# Side-chain swaps in a minibinder against an archaeal Roadblock/LAMTOR2 domain protein

Target, an archaeal Roadblock/LAMTOR2 domain-containing protein (possibly just one domain of it): MSFHRFEPVMEKRLIDDLLALEGVICASLISPDGFAIESSGAKNDLSSMVNLFDLRPQNSMLTTVGENGTLIGIKLDSNHVIAVRCQVSCNLGLIRIELKKVAKSMYSIL

Starting binder, 74 residues: DDLPTTLTIEFDDGGGSRLVVEVTGGVPRVVAYYSDDDDDDDDPPLLAARLDPATARALLRDFGPDGIPFDDAQ

Structure prediction before any mutation:
């Protein structure tokens, strides 16, 4: 087990990996307090995702489908949120799978 | 004119409960709630009360019909 917890370079690399997915416009790691810790891609405030999880606190994954894009977020046991914004026409299944993988990697760095 | 914008909020891994929110003029209204779980007692008006108007406005700004396309890193 590594003693390197929450190194910004490792967190940023994980977030950047999400941006490499086709259709992902931006990605963010958001603190439990709603502050973006790491961001990649187009400048967009994804921190509103934290408030959506308050609607049903038992849920760890949310997808918001709108007319101009889709917002997908996953809440970690630490209450951090990893969120991405995707183009309207994209492979949501692949993006959700990769988001879950990044979430596991992000949490294991703890 | 000012047509409603519909947002769908899906809970869980894509097979869970769904909340349909209609946003008009930046004001959110819950118009539907679909649950895959028969034991789910959440009442749509109670869920609507939890949806923060500032959050709804942020979603409308970014995902509404006139949403601004992303400009990177300005």
């Amino acid at each position: 087990m590594s003693f390197h917890r929450f190194e910004p370079v490792m967190e940023k690399r994980l977030i950047d990996d999400l941006l490499a997915l086709e259709g992902v416009i931006c990605a963010s790691l958001i603190s439990p307090d709603g502050f973006a810790i790491e961001s990649s891609g187009a400048k967009n405030d994804l921190s509103s995702m934290v408030n959506l999880f308050d609607l049903r606190p038992q849920n760890s994954m949310l997808t918001t489908v709108g007319e101009n894009g889709t917002l997908i977020g996953i809440k970690l046991d630490s209450n951090h949120v990893i969120a991405v914004r995707c183009q309207v026409s994209c492979n949501l299944g692949l993006i959700r799978i990769e988001l879950k993988k990044v979430a596991k990697s992000m949490y294991s760095i703890l | 004119d000012d047509l409603p914008t519909t947002l769908t909020i899906e809970f869980d891994d894509g097979g869970g409960s769904r909340l349909v929110v209609e946003v008009t003029g930046g004001v959110p209204r819950v118009v539907a709630y679909y649950s895959d779980d028969d034991d789910d007692d959440d009442d749509p008006p109670l869920l609507a009360a939890r949806l923060d108007p500032a959050t709804a406005r942020a979603l409308l700004r970014d995902f509404g019909p006139d949403g601004i396309p992303f400009d990177d890193a300005q």

The site combined a target strand, M61 to G66, with a helical stretch around L52 and L55. The binder's first strand paired with the target strand through backbone hydrogen bonds, its second helix lay against target N51, L52 and L71, and the following loop reached target I25, N44 and R85.

All structures and outcomes here came from computational prediction, and none was tested experimentally. Every swap was in the binder, and each step was compared with the reference, meaning the best design up to that point.

## Step 1: D36R/D52T/D62F

Binder D36 and D52 had no steady target contacts, while D62, in the second helix, made a backbone hydrogen bond to target R85. The swaps were predicted to boost binding and became the reference.

F62 packed on target L46, S48 and L71, and the other new residues stayed uninvolved. A ring probably suited those leucines better than a carboxylate, though its contribution was not isolated.

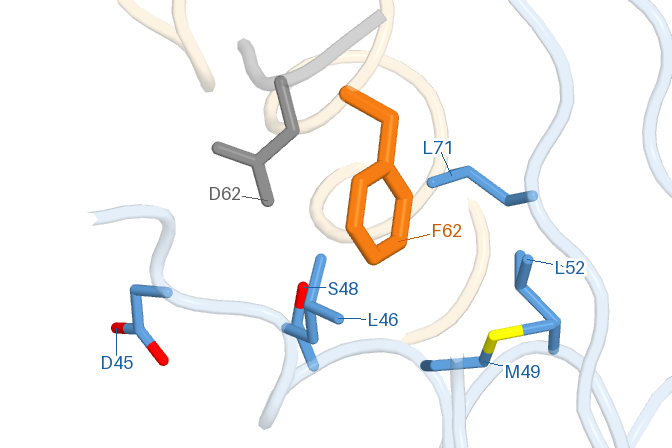
D62F near target L46, S48 and L71, old binder overlaid on the new pose (old side chain gray, new orange, target residues blue). Here and below, any dashes link polar atoms that lie close in one sampled model; only those that persist from model to model count as bonds in the text.

## Step 2: A58T/D72L

Binder A58, in the second helix, rested on target S48 and L52, and loop residue D72 grazed target A42. This pair was predicted to boost binding and was carried forward.

T58 kept the L52 contact and hydrogen-bonded to target N51 and the S48 backbone, while L72 packed on target A42 and N44. Threonine's hydroxyl and methyl plausibly matched this partly polar spot, but either swap could have helped.

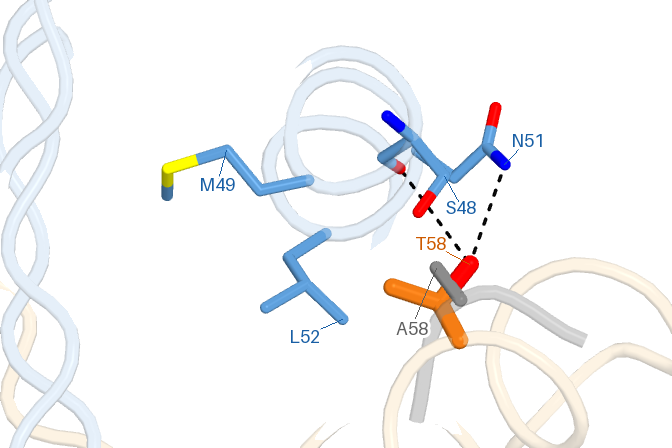
A58T beside target S48, N51 and L52.

## Step 3: L7E/D43S/F70M

Binder L7 brushed the target strand at T64 to G66, D43 had no steady partner, and F70 lay against target I25, N68, G69, T70 and R85. Together the swaps were predicted to diminish binding sharply, and they were dropped.

The model could not place the variant reliably, leaving no contacts to explain the loss.

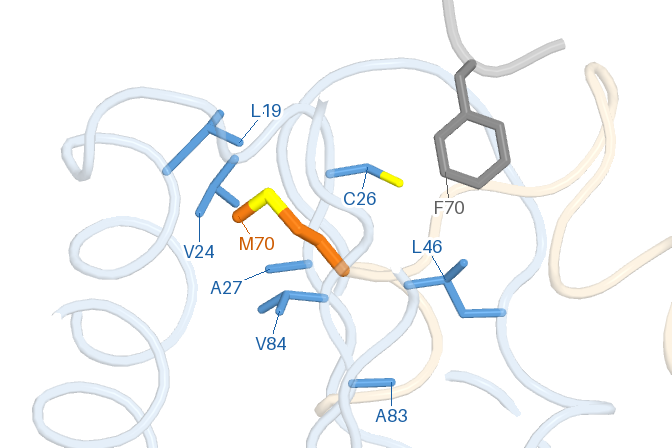
F70M, with the variant overlaid on the earlier pose, near target V24, L46 and V84.

## Step 4: L59F/F70N

Binder L59 sat on target L52, and F70 covered the patch around target I25 and R85. The prediction was for greatly diminished binding, so the reference stood.

F59 still met L52, but N70 only skimmed target N44, and binder I9 lost target L55 and T64. The bulkier helix residue may have shifted the fit, although the two swaps could not be separated.

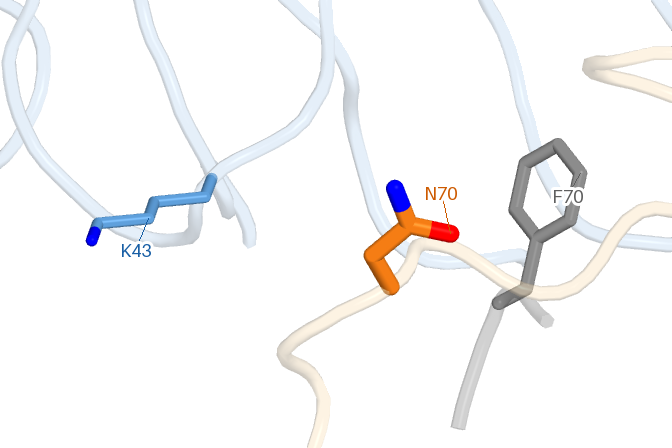
F70N near target K43, old binder overlaid on the new pose.

## Step 5: F11Y/L72A

Binder F11, on the first strand, packed against target L55, R56 and N59, and L72 against target A42 and N44. These swaps were predicted to diminish binding and were not kept.

Y11 touched target R56, N59 and L62 but left L55, while A72 had no steady contact. The added hydroxyl may have displaced the ring, and the shorter alanine may also have cost something.

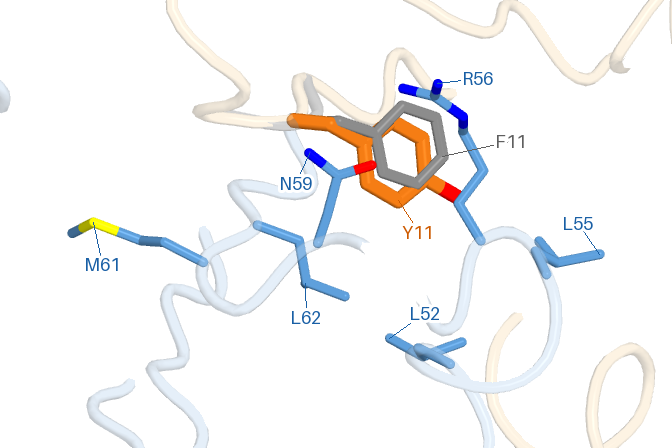
F11Y among target L55, R56, N59 and L62.

## Step 6: F62R/I68V

Binder F62 nestled against target L46, M49, L71 and R85, and loop residue I68 made a backbone hydrogen bond to R85. Binding was predicted to diminish drastically, and the pair was discarded.

No trustworthy pose emerged. Arginine would have put a positive charge among greasy side chains and beside another arginine, a plausible cause.

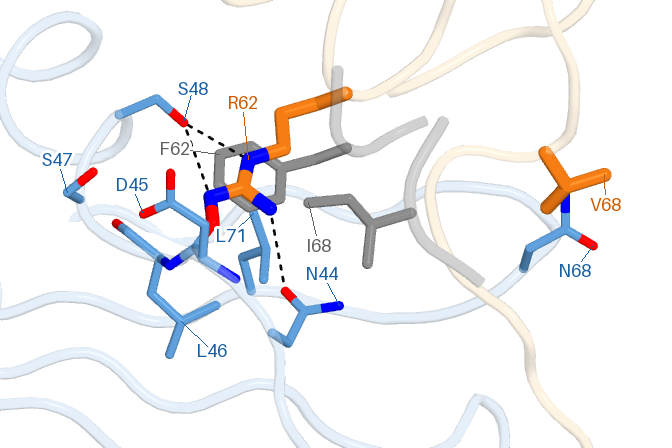
F62R/I68V near target N44, L46 and L71.

## Step 7: T5V/I68V

Binder T5 lightly touched target E67, and I68 had its backbone bond to target R85. This combination was predicted to boost binding, making it the new reference.

V68 retained the bond and added packing on target N44, whereas V5 had no steady partner. The shorter side chain may have let the loop settle closer. Valine's tolerance here also pointed to F62R as the problem in step 6.

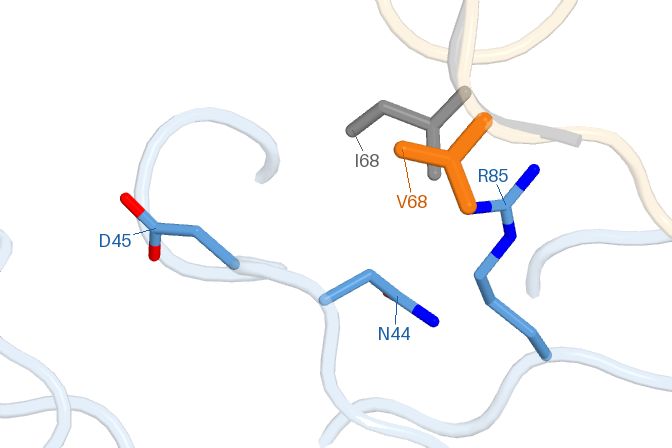
I68V beside target N44, D45 and R85.

## Step 8: I9V/R50W

Binder I9 packed on target L62. R50, in the first helix, lay on target L55 and hydrogen-bonded to its backbone. Diminished binding was predicted, and neither swap was retained.

V9 contacted target L55 and T64 instead. W50 kept the packing but lost the hydrogen bond, and binder D42 lost its salt bridge to target R56. Those polar losses probably outweighed the new contacts.

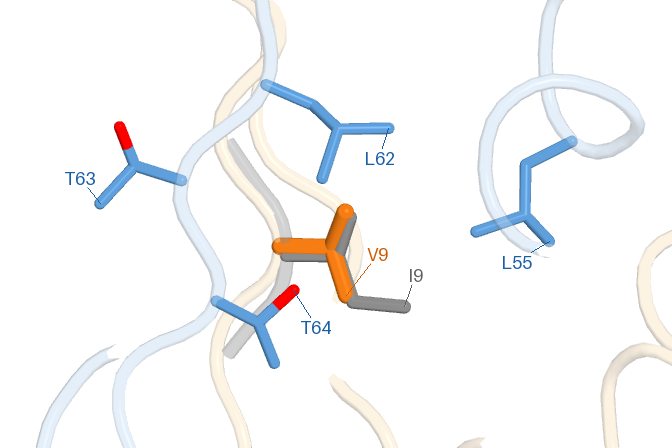
I9V near target L55, L62 and T64.

## Step 9: I9L/F63T

Binder I9 touched target L62, while F63, in the second helix, rested on target T64, G66 and L71. The swaps were predicted to diminish binding severely and were set aside.

L9 held on to L62. T63 formed backbone hydrogen bonds with target E67 and N68 but left L71, and binder V68 lost target N44 and R85. The extra bonds apparently could not replace a broad ring's packing.

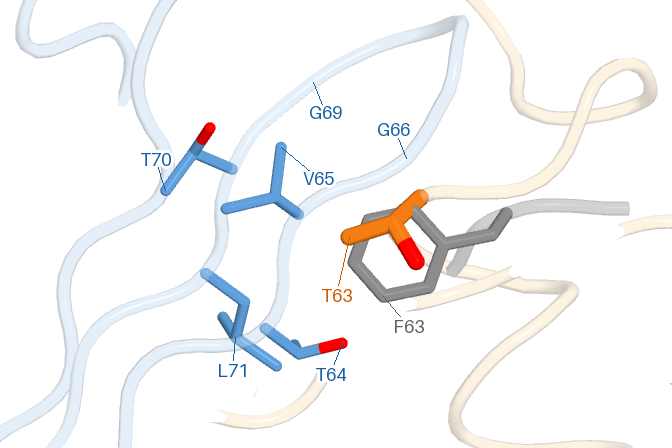
F63T near target T64, G66 and L71.

## Step 10: F11E/F63H/F70Y

Binder F11 contacted target L55, R56, N59 and L62; F63 contacted T64, G66 and L71; and F70 contacted N68 to T70 and R85. Predicted binding was heavily diminished, leaving the reference unchanged.

E11 and Y70 made only glancing contacts, and H63 hydrogen-bonded to target T64 but left L71. Binder D12 also lost its strand pairing with target M61. Making all three positions more polar likely stripped away too much hydrophobic contact.

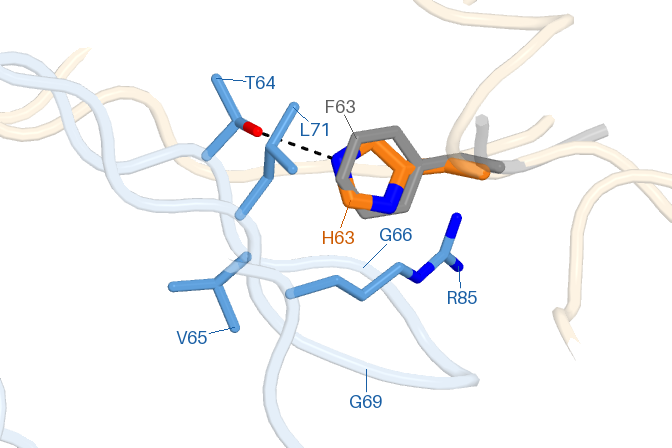
F63H near target T64, G66 and L71.

## Step 11: E10M/F11Q/T58S

Binder E10 paired with the target T63 backbone and formed a salt bridge with target R96. F11 sat by target L55 and L62, and T58 touched target S48, N51 and L52. The set was predicted to diminish binding greatly and was rejected.

Its pose was too uncertain to interpret. A charge, a ring and a methyl group had gone at once, so no single cause could be assigned.

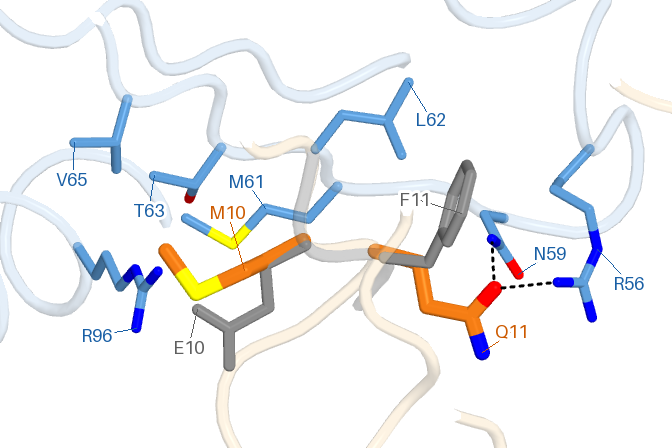
E10M/F11Q near target R56, L62, T63 and R96.

## Step 12: F11L/F62Y

Binder F11 reached target L55, R56, N59 and L62, and F62 packed on target L46, M49, L71 and R85. The model predicted diminished binding, so the reference remained.

L11 lost target L62, and the neighboring D12 lost its pairing with target M61. Y62 hydrogen-bonded to the target backbone at D45, L46 and S48 but gave up M49. The new polar bonds seemingly did not repay those losses.

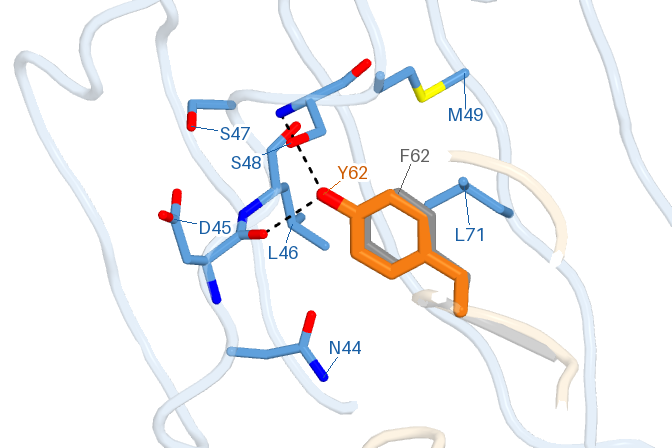
F11L/F62Y, showing F62Y near target D45, L46, S48 and M49.

## Step 13: F11W/L47A/L59P

Binder F11 and L47 both leaned on target R56, and L59 on target L52. These swaps were predicted to diminish binding steeply and went no further.

The model found no dependable placement. Proline could have disrupted the second helix, since it lacks a backbone NH, but the larger tryptophan and smaller alanine were also suspects.

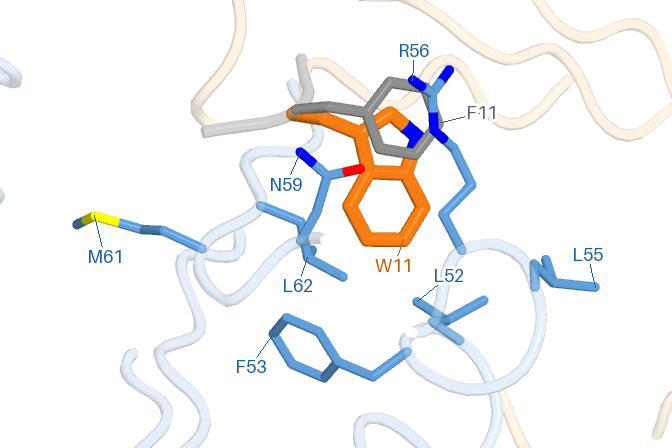
F11W among target L55, R56, N59 and L62.

## Step 14: F70R/L72I

Binder F70 lay on target N68 to T70 and R85, while L72 just brushed target Q87. Binding was predicted to stay about level, and the reference was kept.

R70 only grazed target K43, and I72 had no steady contact. F70 therefore looked dispensable in this design, a reason not to blame earlier losses on that position alone.

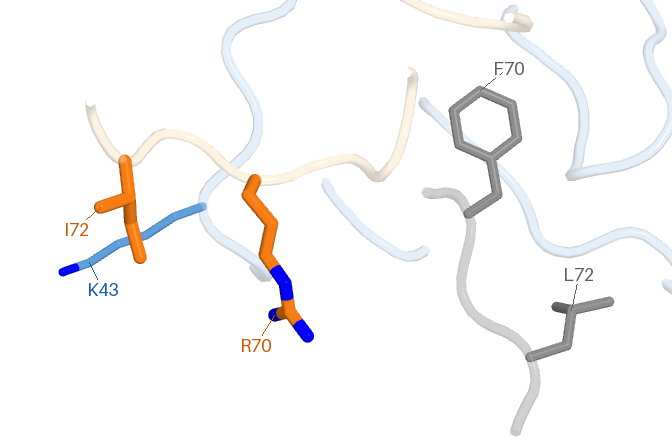
F70R/L72I near target K43, old binder overlaid on the new pose.

## Step 15: F62W/V68K

Binder F62 occupied the patch of target L46, M49 and L71, and V68 touched target N44 and R85. The pair was predicted to diminish binding strongly and was abandoned.

W62 stayed on the patch, but K68 lost both contacts and binder T58 lost its hydrogen bond to target N51. The larger ring may have nudged the helix, or lysine may have been repelled by R85.

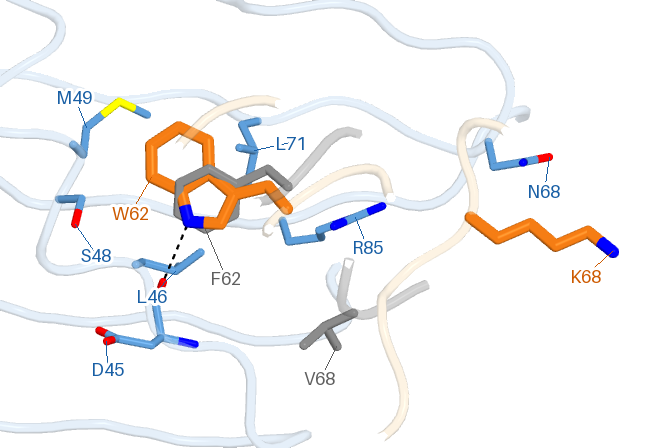
F62W/V68K near target L46, M49, L71 and R85.

## Step 16: F11L/F62N/F70M

Binder F11 packed around target L55 and L62, F62 around target L46 and M49, and F70 around target G69 and R85. Much diminished binding was predicted, and the swaps were dropped.

L11 lost L55 and L62, N62 packed only on target L71, and M70 moved to target A42 to N44. Binder D12 again lost target M61. Uncovering both hydrophobic patches was the likeliest cause.

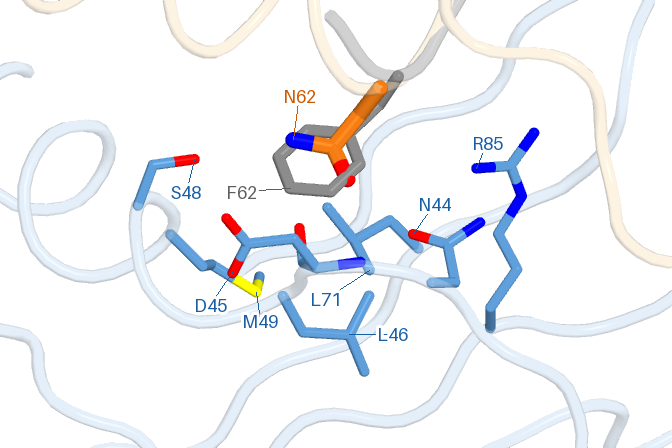
F62N near target L46, M49, L71 and R85.

## Step 17: T6R/L7A/G15Y

Binder T6 skimmed target G66, L7 packed on target T64, and G15 had no steady partner. The swaps were predicted to boost binding and became the reference.

R6 and A7 touched the target only lightly, and Y15 made no steady contact, so their own contacts did not explain the gain. Nearby, binder D12 and D13 formed salt bridges with target K100 and R56, respectively, perhaps because their loop had shifted.

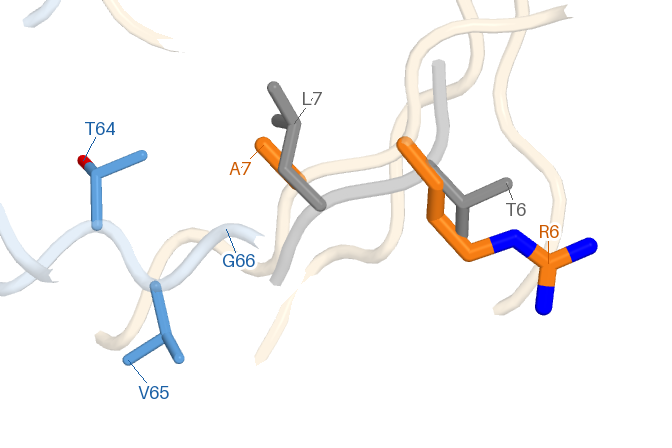
T6R/L7A beside target T64, V65 and G66.

## What this target wants from a binder

The best design came from step 17: DDLPVRATIEFDDGYGSRLVVEVTGGVPRVVAYYSRDDDDDDDPPLLAARLTPATARTLLRFFGPDGVPFDLAQ

It carried T5V/T6R/L7A/G15Y/D36R/D52T/A58T/D62F/I68V/D72L, had a confidently modelled interface, and was predicted to bind far better than the starting binder.

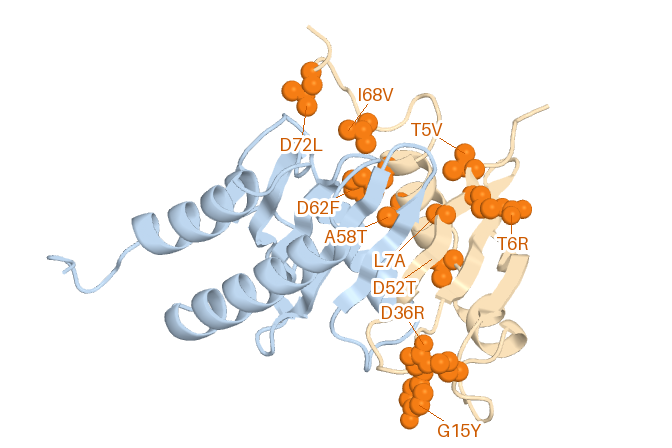
The final complex, with the target pale blue, the binder pale orange and side chains changed from the start as orange spheres.

The predictions favored backbone pairing of binder T8, E10 and D12 with target V65, T63 and M61, supported by phenylalanines: F11 on target L55 and L62, F62 on L46, M49 and L71, and F63 on T64 and G66. Every variant replacing one of these fared worse, though always alongside other swaps.

Around that core, they favored a small hydroxyl-bearing T58 by target S48 and N51, a compact V68 by target N44, and R50 bonding to the target L55 backbone. Acidic binder residues at 10, 12, 13 and 42 complemented target R96, K100 and R56, while position 70 appeared more forgiving.

The predictions argued against charged or polar replacements for the core rings, bulkier aromatics there, proline in the second helix, and gaining hydrogen bonds at the expense of hydrophobic packing.